A protein surface crowded with arginines poses an awkward chemical problem. Each arginine ends in a positive charge that is comfortable in water, so a binder has to repay the cost of covering it, whether through opposite charges, hydrogen bonds or close packing. The site here is such a surface, on the helices of the bacterial small ribosomal subunit protein bS20.

The target sequence: MANHLSALKRARQTTKRTATNRANTSSLRTQLRVLRETLEKGDKAAAEQIYRQTVSALDKAIQKGTLHENTASRYKSRLGKRVSAIK

The starting design, a minibinder of 92 residues: SEEELRKEEARKRGKKLGKRIRQAIRQGVPVKDVIPLVERLGKIYIDAGVDEKDIVEDHYDALAEEYDDPESLRLIRRARRRYRRARRRAAQ

All structures and changes in binding described here are computed predictions, and none has been measured.

At the start, the binder's third helix presents an acidic face of D54, E57, D58, D61, E65 and E66, with D68 in the following loop. Its first helix reaches the target's E37 and E40. Each new design makes a few swaps in the parent, the best design so far. Swap positions always refer to the binder.

What comes of swapping A to V at position 62, E to N at position 66 and D to E at position 68? Predicted affinity holds about level, and the parent stays. V62 rests against the target's R36 as alanine did, and E68 preserves the salt bridge to target R29. N66 gives up the bridge to target R33, while binder D61 gains one to target R74, which may compensate.

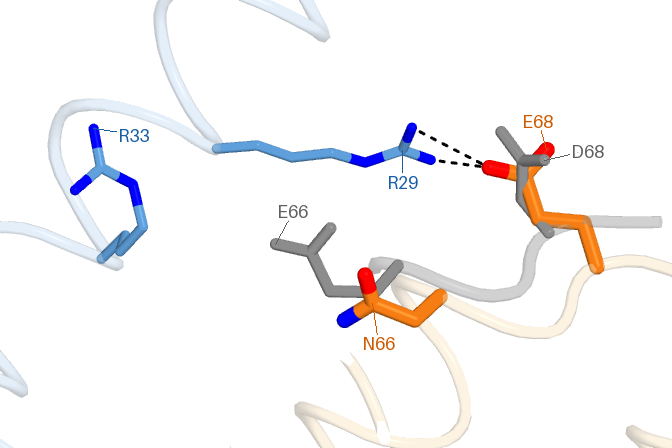
D to E at position 68 and E to N at position 66 beside target R29 and R33, with old side chains gray, new ones orange and target residues blue. Here and below, any dashes link polar atoms that lie close in one sampled model; the text counts only contacts that most of the models share.

How about D to Q at position 58, A to W at position 62 and R to E at position 80? Predicted affinity decreases sharply, and no reliable binding arrangement emerges. In the parent, D58 pairs with the target's R36 and R82, and A62 sits against that same R36. Lost charge or added bulk could each spoil this spot.

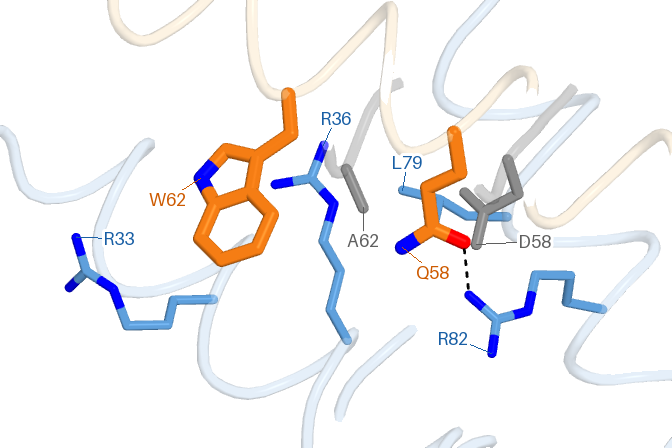
D to Q at position 58 and A to W at position 62, with target R33, R36, L79 and R82.

What happens with E to D at position 57, D to N at position 61 and A to I at position 62? There is a large decrease in predicted affinity, leaving the binder's placement uncertain. The parent's E57 and D61 both pair with target R78, so shortening one and neutralizing the other plausibly loosens that hold. Isoleucine may also crowd target R36.

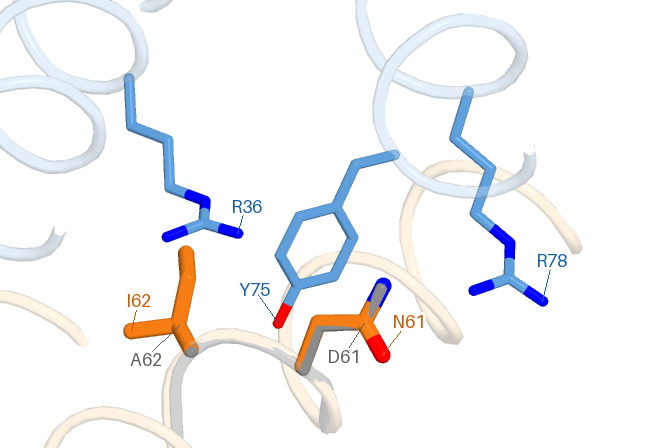
D to N at position 61 and A to I at position 62, overlaid on the parent's pose near target R36, Y75 and R78.

Where do D to H at position 61, E to F at position 65 and E to S at position 66 lead? Predicted affinity decreases steeply, with no convincing complex. These swaps remove acids that pair with the target's R78, R36 and R33, respectively, which is probably too much charge to surrender at once.

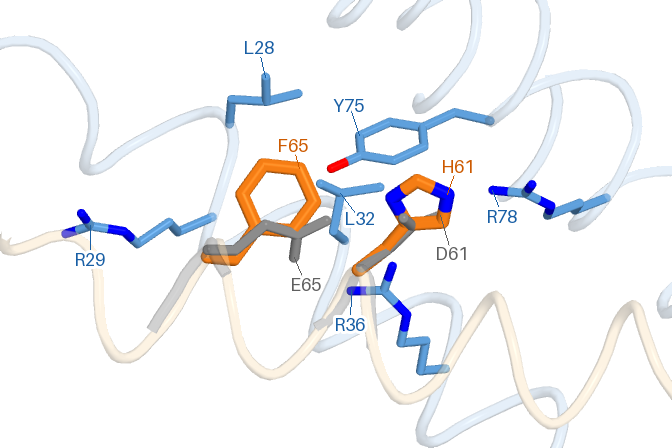
E to F at position 65 and D to H at position 61, placed on the parent's pose among target residues including R36, Y75 and R78.

What about L to E at position 5, H to Y at position 59 and E to N at position 66? Predicted affinity is essentially unchanged, so the swaps are not kept. Position 5 makes no lasting contact. Y59 adds a hydrogen bond to target E40 and binder D61 pairs with target R74, perhaps offsetting lost bridges to target R33 and R29.

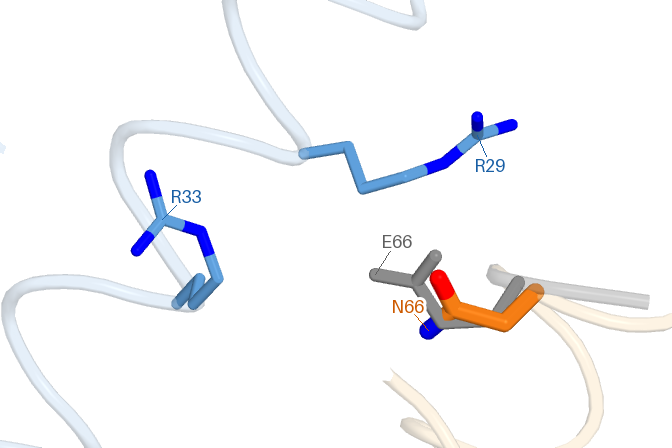
E to N at position 66, with target R29 and R33.

And if L to E at position 5 and E to N at position 66 come with R to E at position 40? Again predicted affinity hardly moves, and the parent stands. Neither binder position 5 nor 40 engages the target steadily. The binder shifts and loses its bridges to target R33 and R29, suggesting that this parent can spare them.

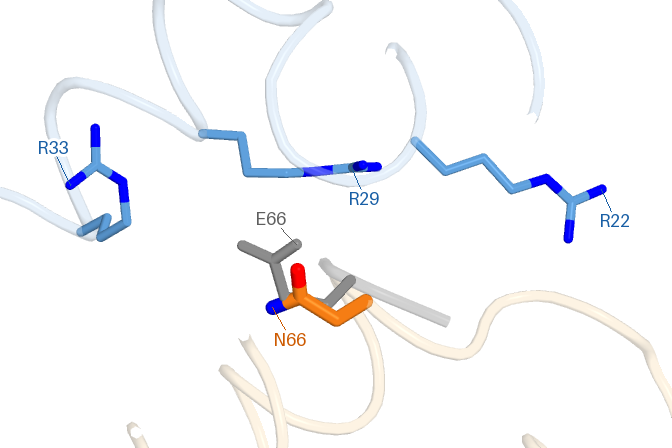
E to N at position 66, with the target's R22, R29 and R33.

What follows from K to R at position 19 with D to Q at position 58? Predicted affinity decreases greatly, and the binder finds no dependable position. The swap at 19, which lies against target E40 in the parent, conserves charge. Suspicion therefore falls on losing D58 and its bridges to target R36 and R82, although that swap is never tested alone.

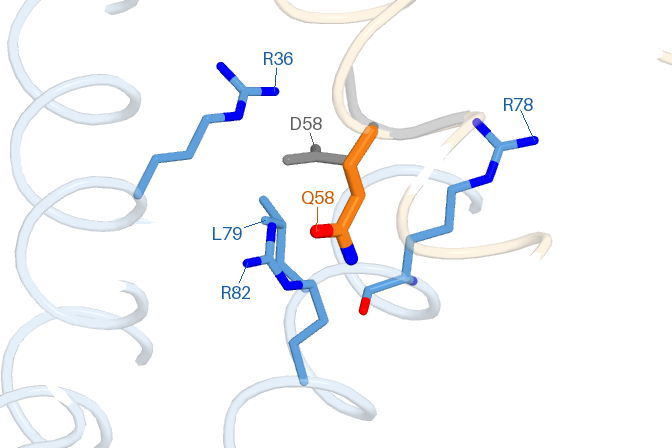
D to Q at position 58, overlaid on the parent's pose with target R36, R78, L79 and R82.

How does the binder respond to P to A at position 36 and E to Q at position 57? Predicted affinity increases substantially, and this design becomes the parent. Q57 still lies against target R78 but loses the salt bridge. The binder shifts, bringing its D54 against target K81 and its D58 against target L79 and R82, while its R84 moves away from the like charge of target R78. Binder position 36 has no steady target contact, but replacing proline, which strains helices, may let the second helix settle differently. Either swap could be responsible.

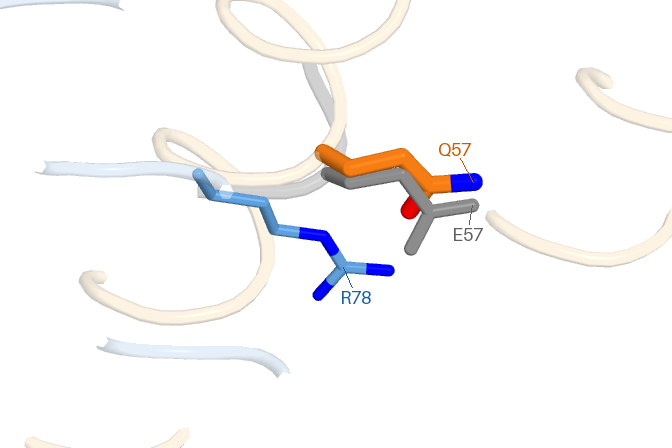
E to Q at position 57 beside target R78.

What do E to N at position 66 and D to Q at position 68 do here? They bring a large decrease in predicted affinity. The bridges to target R33 and R29 disappear, and the binder moves, undoing the new packing of its D54 and D58. The earlier parent tolerated losing those bridges, so the lost packing may be the better explanation.

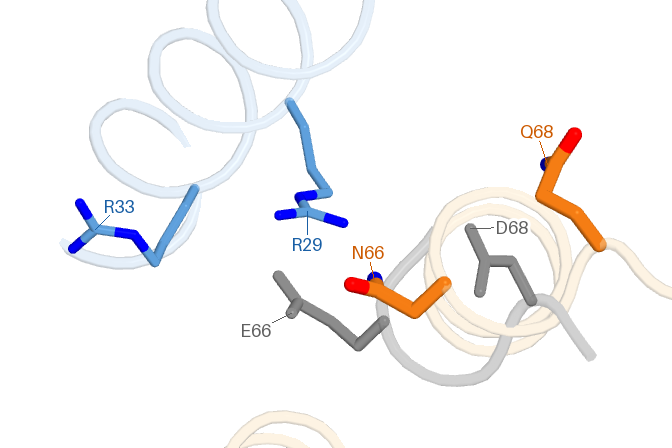
E to N at position 66 and D to Q at position 68, with target R29 and R33.

What results from L to E at position 5, D to Y at position 54 and Q to E at position 57? Predicted affinity increases, and all three swaps carry forward. Y54 gives up a salt bridge to target K81 but lies across the target's R78, K81 and R82, whose long side chains can suit an aromatic ring. E57 restores its bridge to target R78, though the binder shifts and its R84 approaches that arginine again. Position 5 still has no steady contact, and the credit cannot be divided among the swaps.

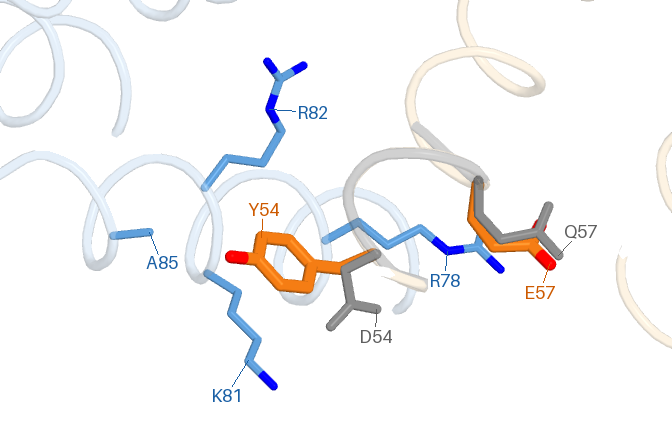
D to Y at position 54 and Q to E at position 57, with target R78, K81, R82 and A85.

How do I to R at position 55 and E to Y at position 65 fare? Predicted affinity decreases markedly. R55 pairs with target E40 but puts positive charge beside target R82, where isoleucine simply packed. Y65 nestles against the target's L28, R29, L32 and Y75, yet forfeits the bridge to its R36. The binder's first helix also loses packing, and these costs apparently outweigh the gains.

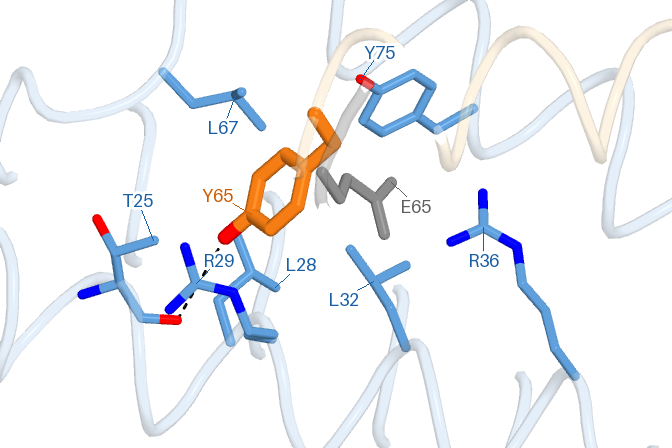
E to Y at position 65 among target residues including L28, R29, L32, R36 and Y75.

What is the effect of K to A at position 19, A to P at position 36 and Y to D at position 54? The decrease in predicted affinity is large. A19 only grazes target E40, and D54 recovers the bridge to target K81 while covering less surface than tyrosine. Binder D58 also slips off target L79. This fits a benefit from the binder's A36 or Y54, though shortening K19 may matter too.

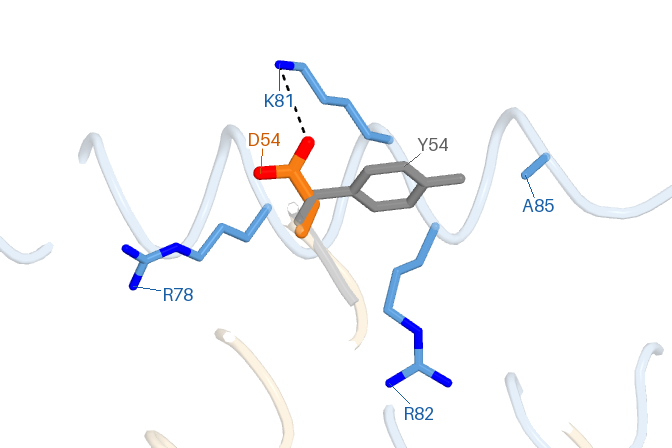
Y to D at position 54, with target R78, K81, R82 and A85.

What if the swaps are Y to W at position 54 and E to D at position 66? Predicted affinity decreases sharply. W54 touches the same target residues as tyrosine, while the shorter acid at 66 switches from target R33 to R29. The contacts do not readily explain so large a loss.

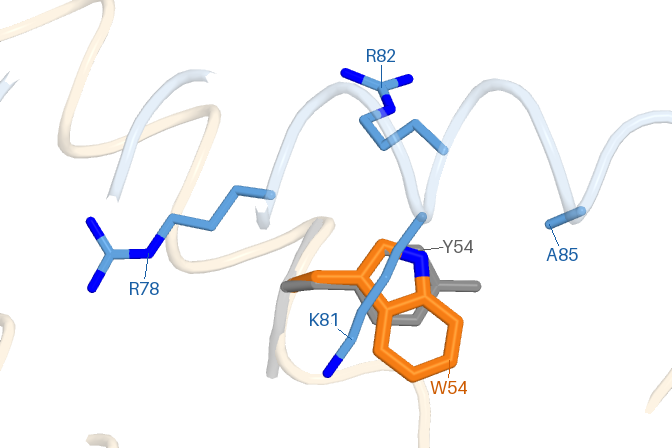
Y to W at position 54, with target R78, K81, R82 and A85.

How about H to E at position 59, E to Q at position 65 and L to R at position 73? Predicted affinity increases, making this the new parent. Where histidine hardly reached the target, E59 forms a salt bridge with target R82, despite sitting near target E40. Q65 trades the bridge to target R36 for a hydrogen bond, keeps its hydrogen bonds to target R29 and Y75, and packs against target L32 and Y75. Position 73 makes no steady contact. The acid may be more useful at 59 than at 65, but no swap is isolated.

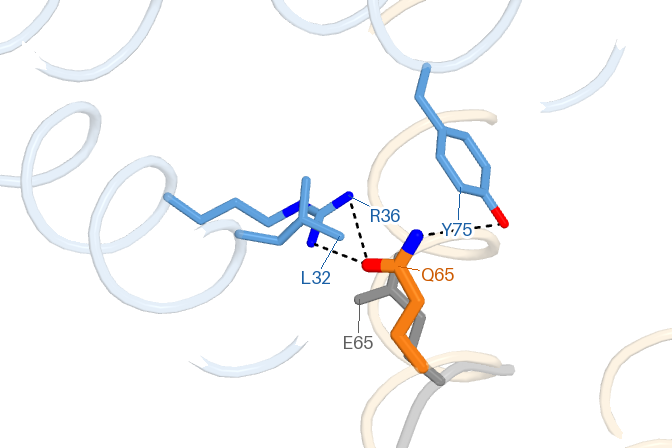
E to Q at position 65, with target L32, R36 and Y75.

What comes of R to W at position 22, Y to W at position 54 and D to S at position 61? Predicted affinity decreases heavily, and the modelled complex is unreliable. Serine cannot reproduce D61's bridge to target R78. The tryptophans may also fit poorly, one where binder R22 lay against target R36 and E40, the other in tyrosine's place.

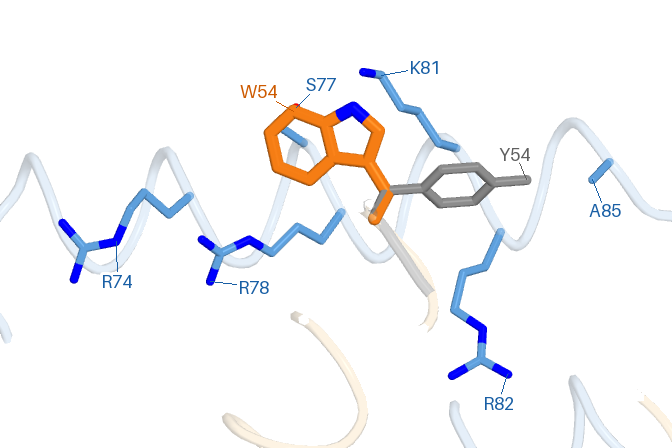
Y to W at position 54, superimposed on the parent's pose near target residues including R78, K81 and R82.

And K to Y at position 15, D to I at position 61 and D to Q at position 68? Predicted affinity decreases steeply, with no trustworthy placement. The parent's K15 only brushes target E40, so removing the acids that pair with target R78 and R29 seems the likelier cause.

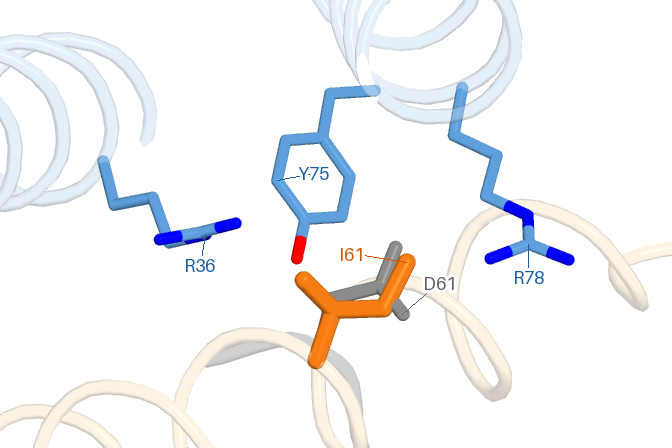
D to I at position 61, overlaid on the parent's pose with target R36, Y75 and R78.

The best design overall carries E5, A36, Y54, E59, Q65 and R73 in place of the original residues, and its predicted affinity is far above that of the start.

Its sequence: SEEEERKEEARKRGKKLGKRIRQAIRQGVPVKDVIALVERLGKIYIDAGVDEKYIVEDEYDALAQEYDDPESRRLIRRARRRYRRARRRAAQ

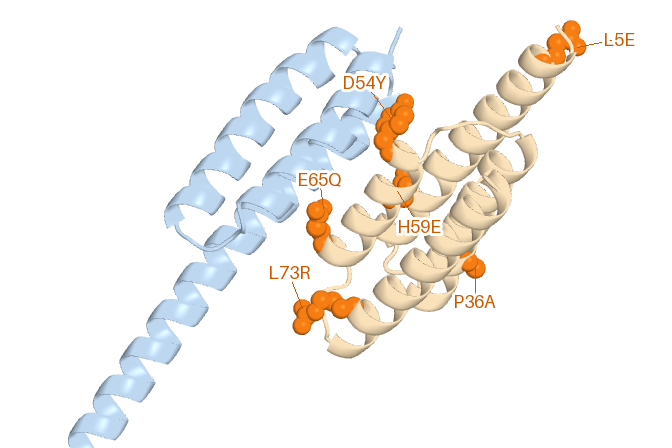
The whole final complex, with the target pale blue, the binder pale orange and side chains that differ from the start as orange spheres.

For this target, the predictions favor a helix with acids at its center: D58 facing target R36 and R82, and D61 facing target R78. Every design that replaces either fares far worse, though always alongside other swaps. E59 adds a partner for target R82, while position 57 accepts glutamate or glutamine. At the edge, E66 and D68 meet target R33 and R29, and seem safer kept in the improved designs.

Around those charges, the favored designs have tyrosine at 54 to lie across basic side chains, isoleucine at 55, a small residue at 62, and glutamine or glutamate at 65 for hydrogen bonding. Alanine is the preferred choice at binder position 36, away from the contacts. The predictions argue against combinations that strip away the central acids, put arginine at 55 beside target R82, or bring in tryptophan at 54, bulk at 62 or an aromatic ring at 65.